# Side-chain replacements in a minibinder against a cupin domain

A tryptophan on a β-strand marked this site on the cupin type-2 domain-containing protein from the Terrabacteria group. Its ring offered a partner both a broad nonpolar face and a hydrogen-bond donor.

Target sequence: MAADEFDQIFPLGEKNDSFAQYFTGQSYLAPLASGSVPVSNVSFEPGCRNNWHVHHGTAGGGDQILMCTAGSGWYQAEGEDAVSMEPGTVVRVPAGTKHWHGAKADSWFSHVAFITPGEDVSNEWLEPVTDEVYGRLPPNGANA

Starting 69-residue minibinder: MSFKDAENMQKLANKIIEEYPDEFDFNKMTKEKFRDFKRRYKKKHPEDFEIDYDVDDLYELLEMLMLAL

Co-folded model of the target and the binder:
């Protein structure tokens, strides 16, 4: 499926060239809101996922809210089973949690994302999610 | 800032980052390092600056996008 054929309610945005080093596969970024709580729409081609990473913060900051709006994806925290994300799924990733998210192997995936504000909010990008780890997950429709 | 301005700024920031792939590291990036990248890129590619977006605005956009990945 070509990028312009993926039906979703928020803009696709531009190719994610700025942060491509932290993704396997092609993703897209569309800023939706600016200010104290930036909000973006992030779209992932089939098989695309970000690296393992951590959002840091204190005083309520550093939690990531992910809201799937189209397609089908995965969220996984270190040491836990992957969770399927479908339209309407909301995940709160607590600050300090090593995790990744991305599209299922045979589906596009989009989510809206933001980080809760607070003190000492930062991101730490880590290793890629390997084909071995990713390949053990079921394709789209296996557990939707 | 309009969403069209944000799109154009994202395209410009992408070009600046892609010019210096061995030097660019978001875990260690600062506004002053990015200012240096923009200055060097603009000297080489003045044609990309019909609108000379403020480096502070470009860097703020990158920080905003990083927080919303």
């Amino acid at each position: 499926m070509a990028a312009d054929e993926f039906d979703q309610i928020f803009p696709l945005g531009e190719k994610n060239d700025s942060f491509a080093q932290y993704f396997t596969g092609q993703s897209y970024l569309a800023p939706l809101a600016s200010g104290s709580v930036p909000v973006s729409n992030v779209s992932f081609e089939p098989g695309c996922r970000n690296n393992w990473h951590v959002h840091h913060g204190t005083a309520g900051g550093g939690d990531q809210i992910l809201m799937c709006t189209a397609g089908s994806g995965w969220y996984q925290a270190e040491g836990e089973d992957a969770v399927s994300m479908e339209p309407g799924t909301v995940v709160r990733v607590p600050a300090g949690t090593k995790h990744w998210h991305g599209a299922k192997a045979d589906s596009w995936f989009s989510h809206v994302a933001f980080i809760t504000p607070g003190e000492d909010v930062s991101n730490e990008w880590l290793e890629p999610v390997t084909d071995e780890v990713y390949g053990r997950l079921p394709p789209n429709g296996a557990n939707a | 800032m309009s969403f069209k301005d944000a799109e154009n700024m994202q395209k410009l920031a992408n070009k600046i980052i892609e010019e210096y792939p061995d030097e660019f590291d978001f875990n260690k990036m600062t506004k002053e390092k990015f200012r240096d990248f923009k200055r060097r890129y603009k000297k080489k590619h003045p044609e990309d600056f019909e609108i000379d977006y403020d480096v502070d605005d470009l860097y703020e956009l990158l920080e905003m996008l990083m927080l919303a990945l």

All structures were predicted, and every binding outcome was computed from them rather than measured. Each round altered the best design so far, called the parent. Replaced residues belonged to the binder, and the residues they touched belonged to the target.

1. In p.Gln10Asp+p.Asn14Ser+p.Asn27Val, Gln10 had rested on target Glu14, Asn14 had hydrogen-bonded to Lys15 and Ser18, and Asn27 to the Trp125 backbone. With these replacements, the binder was predicted to bind far more loosely. No reliable pose emerged. Disrupted hydrogen bonding was a plausible cause, since serine is shorter than asparagine and valine's side chain is nonpolar.

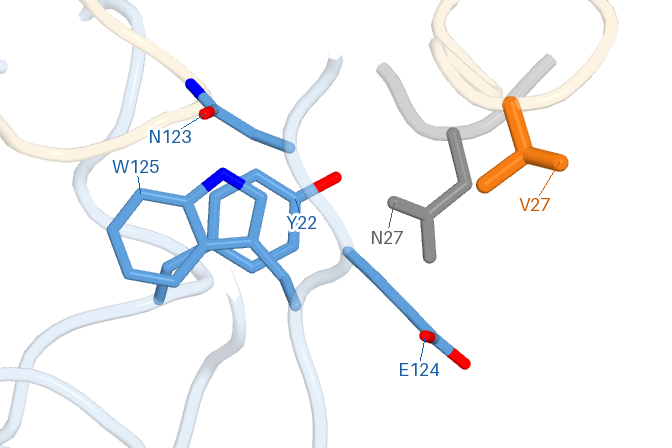
Binder p.Asn27Val is overlaid on the parent's pose near target Glu124 and Trp125, with the old side chain gray, the new orange and target residues blue. Here and below, any dashes link polar atoms that lie close in one sampled model; the discussion ignores those that don't recur across predictions.

2. The set p.Phe26Tyr+p.Leu67Lys+p.Leu69Val altered Phe26, which lay against target Phe19 and Tyr22; Leu67, against Ile115; and Leu69, among Phe19, Phe23, Leu29 and Trp125. The change greatly decreased predicted affinity. The variant could not be placed with confidence, but adding charge and shortening a leucine probably suited these nonpolar surfaces poorly.

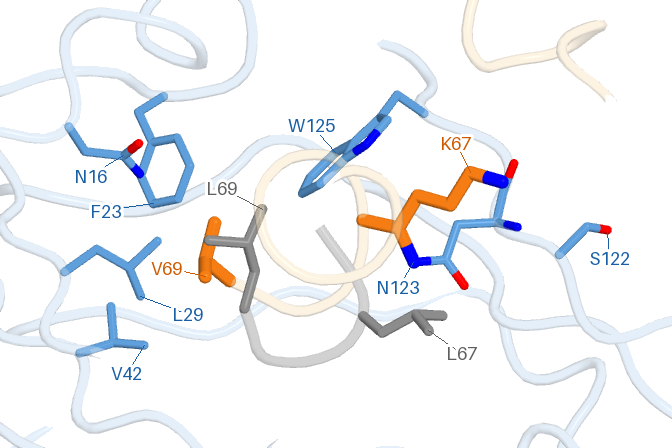
Binder p.Leu67Lys+p.Leu69Val is shown with target Phe23, Leu29, Val42 and Trp125.

3. With p.Phe26Asn+p.Leu65Ala+p.Leu67Arg, the same contacts of Phe26 and Leu67 were involved, along with those of Leu65 on target Phe19, Leu29 and Pro31. Modelled engagement faded sharply. The pose was uncertain, although the combined loss of hydrophobic surface offered a likely explanation.

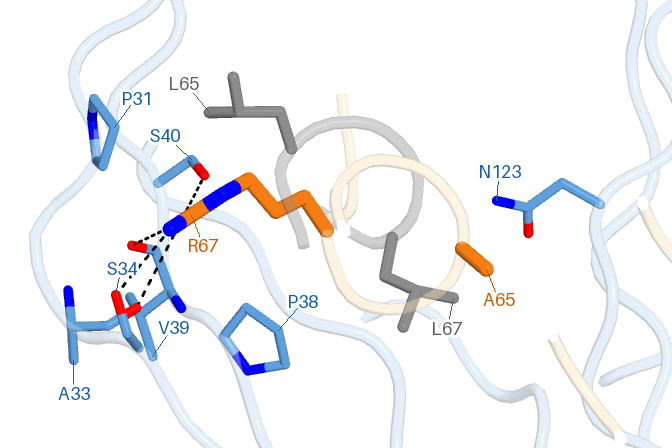
Binder p.Leu65Ala+p.Leu67Arg is shown with target Pro31, Pro38 and Asn123.

4. Alone, p.Phe26Asn replaced the loop residue that met target Phe19 and Tyr22. It was predicted to strongly disfavor complex formation. No dependable pose resulted. A polar amide may have been costly beside those rings, or may have reshaped the loop.

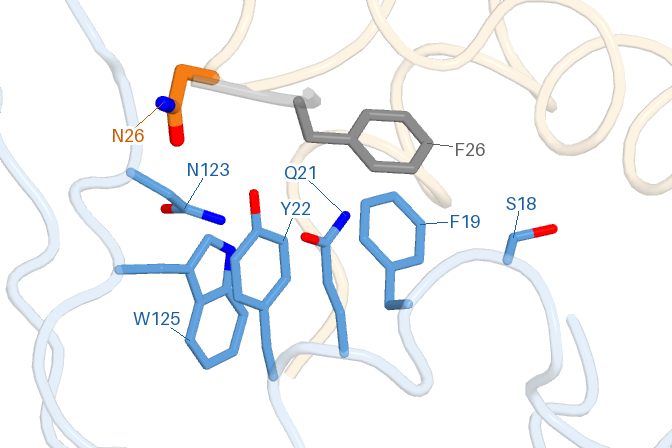
Binder p.Phe26Asn is shown with target Phe19 and Tyr22.

5. The replacement p.Asp25Trp changed a loop aspartate that only grazed target Tyr22. The variant was a far weaker predicted binder than the parent. Its placement was unresolved, and so faint an original contact did not explain the loss. Perhaps the loop could not accommodate an indole.

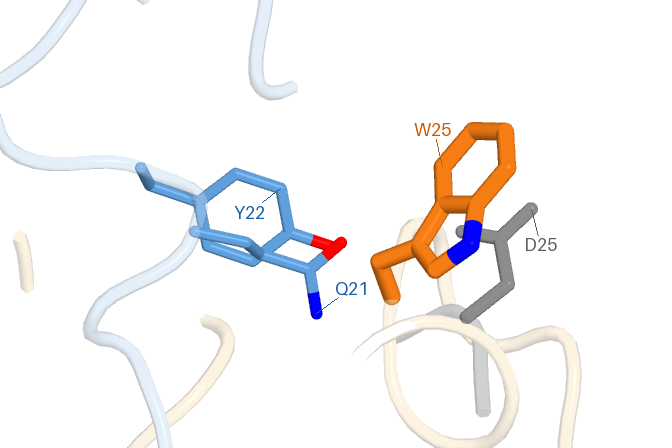
Binder p.Asp25Trp is overlaid on the parent's pose near target Gln21 and Tyr22.

6. In the first helix, p.Ala6Met+p.Pro21Lys changed Ala6, which brushed target Pro31, and Pro21, which had no steady partner. Predicted affinity came out ahead, and this variant became the parent. Met6 lightly touched Pro31 and Ser34, while Lys21 made no lasting contact. Methionine's reach or a more regular helix without proline may have helped, but neither was tested alone.

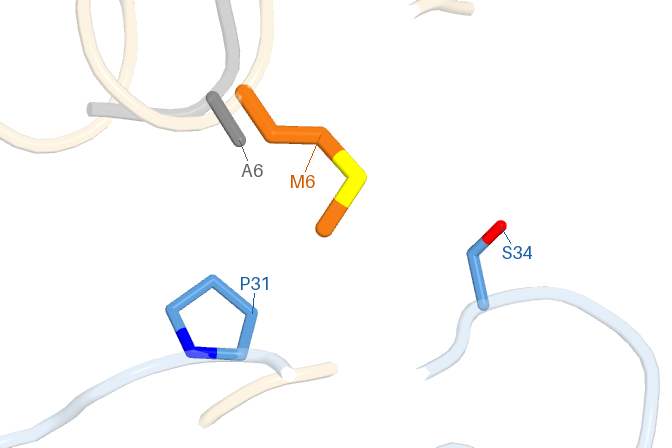
Binder p.Ala6Met is shown with target Pro31 and Ser34.

7. In the third helix, p.Leu65Ile+p.Met66Ile changed Leu65, on target Phe19, Leu29 and Pro31, and Met66, on Phe19, Asn123 and Trp125. Once both were in place, the modelled binder held on more loosely. Ile66 kept methionine's partners, but Ile65 lost Pro31, and binder Leu69 traded target Leu29 for Val42 and Asn50. Isoleucine branches close to the backbone, which may have disturbed the helix end.

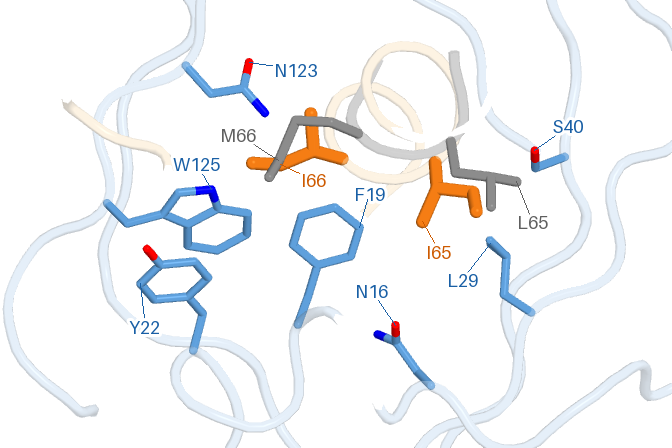
Binder p.Leu65Ile+p.Met66Ile is shown with target Phe19, Leu29 and Trp125.

8. Before p.Ala13Ile+p.Met64Tyr+p.Ala68Met, Ala13 skimmed target Ser18, Met64 lay on Ser34 and Pro38, and Ala68 on Val39 and Ser40. The change decreased computed affinity. Ile13 still skimmed Ser18, Tyr64 lost Ser34, and Met68 left Val39 while reaching Pro38 and Phe114. The extra bulk may have fitted awkwardly despite making new contacts.

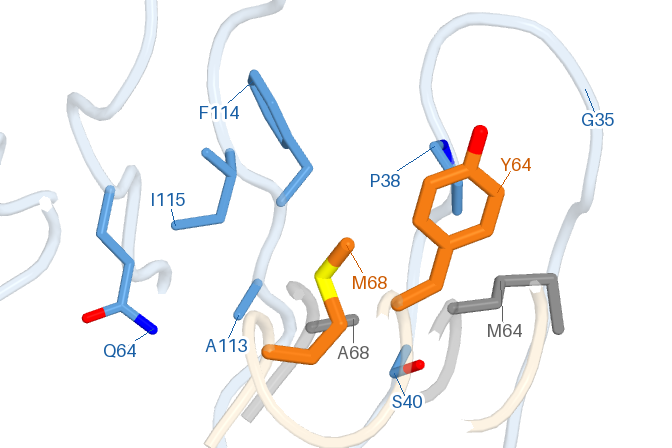
Binder p.Met64Tyr+p.Ala68Met is shown with target Pro38, Ser40 and Phe114.

9. The set p.Asn27Gly+p.Leu65Glu+p.Ala68Leu changed Asn27, bonded to the target's Trp125 backbone; Leu65, on its nonpolar patch; and Ala68, on Val39 and Ser40. Predicted engagement fell steeply. Gly27 bonded through its backbone to Tyr22 instead, Glu65 lost Pro31, and Leu68 spread to Phe114 and Ile115. Binder Met66 also stopped packing against Asn123 and Trp125. The missing asparagine and a carboxylate against Phe19 and Leu29 were both plausible costs.

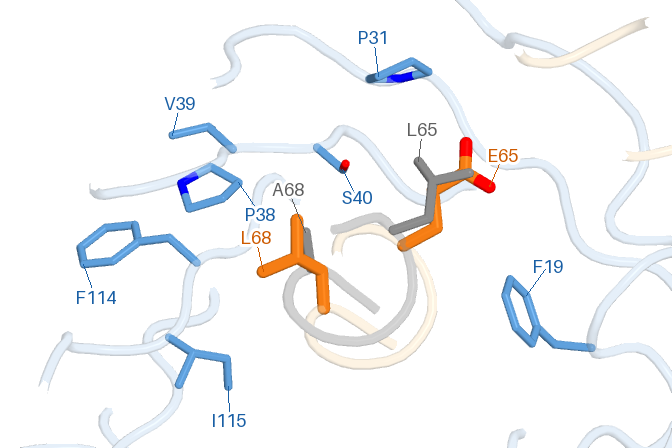
Binder p.Leu65Glu+p.Ala68Leu is shown with target Phe19, Pro31, Val39 and Phe114.

10. Near the binder's N-terminus, p.Phe3Leu replaced a ring resting on target Leu32. It was predicted to leave complex formation essentially unaffected, and the parent stayed. Leu3 merely brushed Pro31, suggesting that the Leu32 contact contributed little.

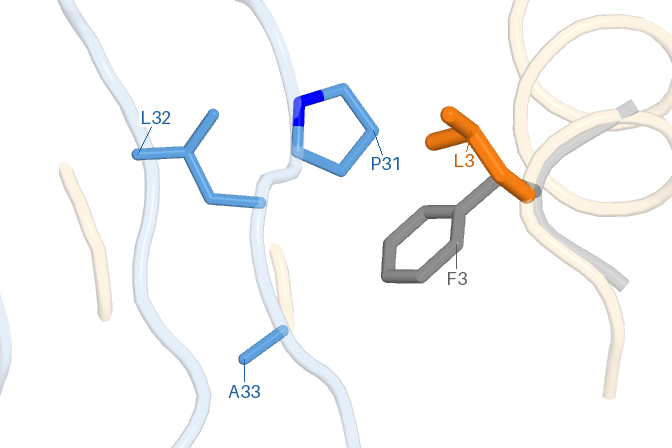
Binder p.Phe3Leu is shown with target Pro31, Leu32 and Ala33.

11. In p.Phe24Gln+p.Leu62Phe+p.Met66Trp, Phe24 had grazed target Gln21, Leu62 had grazed Ser18 and Phe19, and Met66 had lain against Phe19, Asn123 and Trp125. The variant was a weaker predicted binder than the parent. Gln24 had no steady partner, Phe62 pressed on Phe19, and Trp66 added Tyr22, but binder Ala68 lost target Val39 and Ser40. The larger rings may have displaced the helix end.

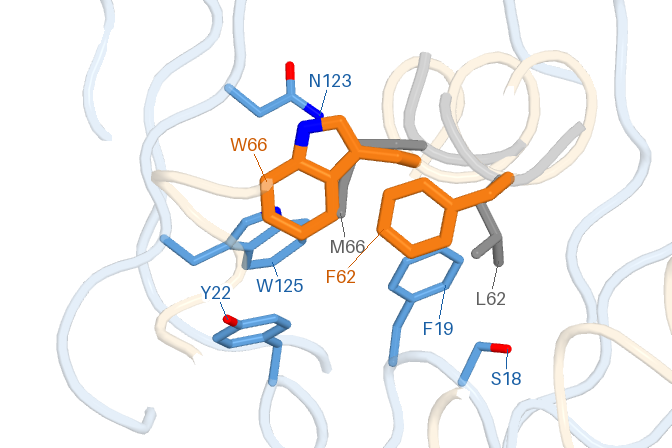
Binder p.Leu62Phe+p.Met66Trp is shown with target Phe19, Tyr22 and Trp125.

12. The pair p.Lys11Met+p.Glu18Gly changed Lys11, salt-bridged to target Glu14, and Glu18, faintly touching Asp17. Computed affinity came out about even, so the parent was kept. Met11 still rested on Glu14, and Gly18 had no lasting contact. Either the salt bridge mattered little, or removing an acid near Asp17 offset its loss.

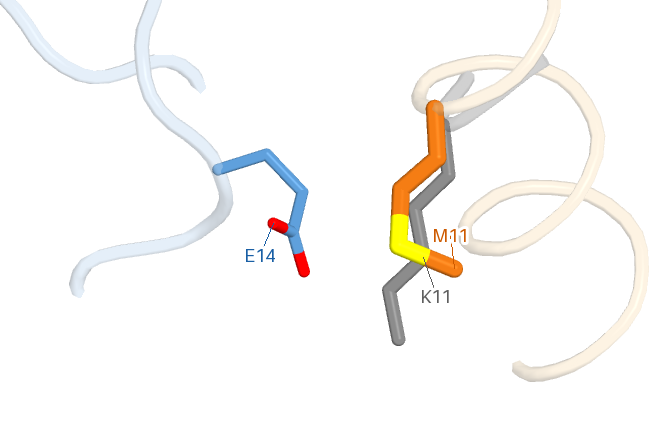
Binder p.Lys11Met is shown with target Glu14.

13. The replacement p.Phe26Ala removed the ring lying against target Phe19 and Tyr22. With it, the binder was predicted to bind far more tightly, and the variant became the parent. Ala26 kept the packing and backbone hydrogen bond to Tyr22. Binder Phe24 and Leu62 now met target Phe19 as Leu65 left it, and the Phe24 backbone bonded to Gln21. A small nonpolar residue apparently let the loop settle in a way that asparagine had not.

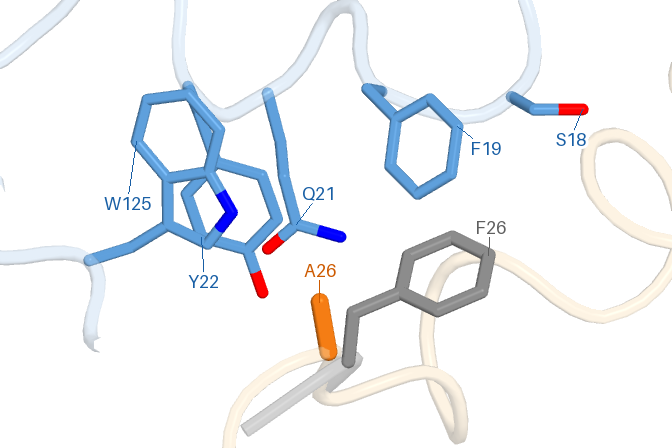
Binder p.Phe26Ala is shown with target Phe19, Gln21 and Tyr22.

14. On this parent, p.Phe3Leu again replaced the ring touching target Leu32. The change did not appreciably alter predicted affinity, and the parent stood. Leu3 only skimmed Pro31, again suggesting a tolerant edge position.

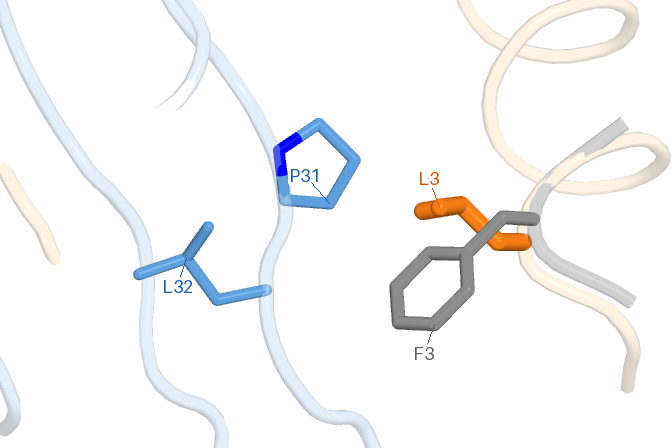
Binder p.Phe3Leu is shown with target Pro31 and Leu32.

15. The set p.Phe3Leu+p.Ala13Ile+p.Met66Asn changed Phe3, on target Leu32; Ala13, near Ser18; and Met66, on Phe19, Asn123 and Trp125. Modelled engagement intensified, and all were carried forward. Leu3 and Ile13 made only glancing contacts, whereas Asn66 stayed on Phe19 and added side-chain hydrogen bonds to Asn123 and Trp125. Binder Leu67 moved from target Ile115 to Val121 and Ser122. The new bonds offered a plausible explanation, though p.Met66Asn was not tested alone.

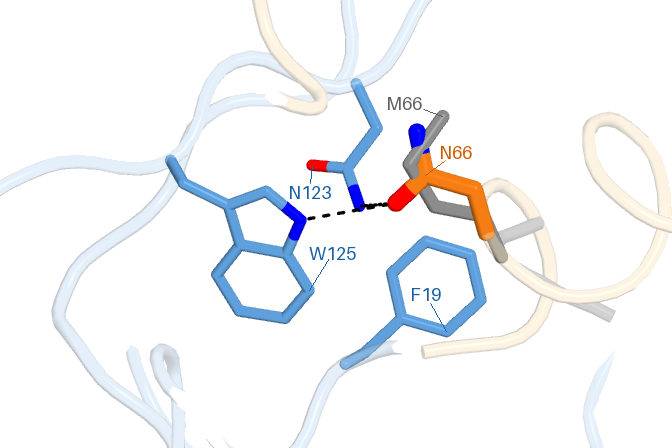
Binder p.Met66Asn is shown with target Phe19, Asn123 and Trp125.

16. Before p.Lys11Asn+p.Asn27Leu+p.Ala68Gln, Lys11 paired with target Glu14, Asn27 lay on Glu124 and bonded to Trp125, and the Ala68 backbone bonded to Gln64. The set was predicted to strongly disfavor complex formation. Asn11 lacked the salt bridge, Leu27 lost steady contact, and binder Phe24 and Ala26 left target Phe19. Gln68 gained hydrogen bonds to Pro38 and Ser40, which seemingly could not compensate for the loosened loop.

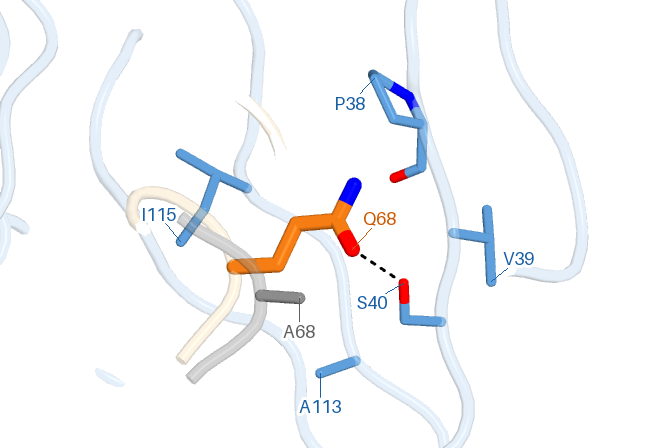
Binder p.Ala68Gln is shown with target Pro38, Val39 and Ser40.

The best design came from round 15 and was predicted to bind far better than the start. It carried p.Phe3Leu+p.Ala6Met+p.Ala13Ile+p.Pro21Lys+p.Phe26Ala+p.Met66Asn.

Final sequence: MSLKDMENMQKLINKIIEEYKDEFDANKMTKEKFRDFKRRYKKKHPEDFEIDYDVDDLYELLEMLNLAL

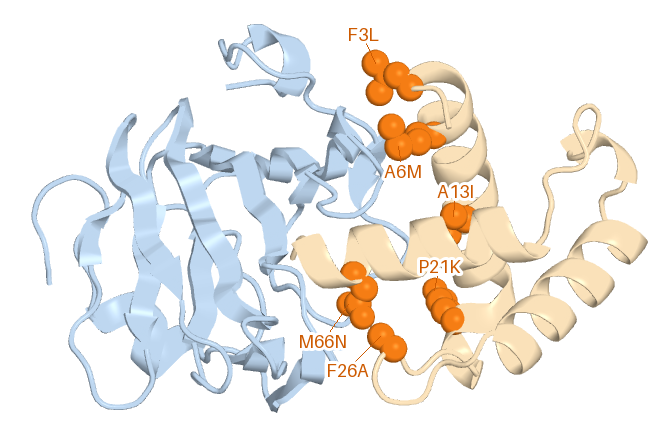
The final complex is shown with the target pale blue, the binder pale orange and side chains differing from the start as orange spheres.

The predictions favored a binder that surrounded target Phe19 and hydrogen-bonded to the strand bearing Asn123 and Trp125. In the binder's loop, that meant aromatic Phe24, small nonpolar Ala26 and the Asn27 amide. Toward its C-terminus, it meant leucines at 62, 65, 67 and 69, a compact amide at 66 and alanine at 68. Binder Asn14 tied the first helix to the target backbone, while position 3 accepted either phenylalanine or leucine.

The predictions most clearly disfavored tryptophan at binder position 25 and asparagine at 26, each tested alone. Removing Asn27, placing charge at 65 or 67, and adding bulk at 66 or 68 also looked worth avoiding, although that evidence came only from combined replacements.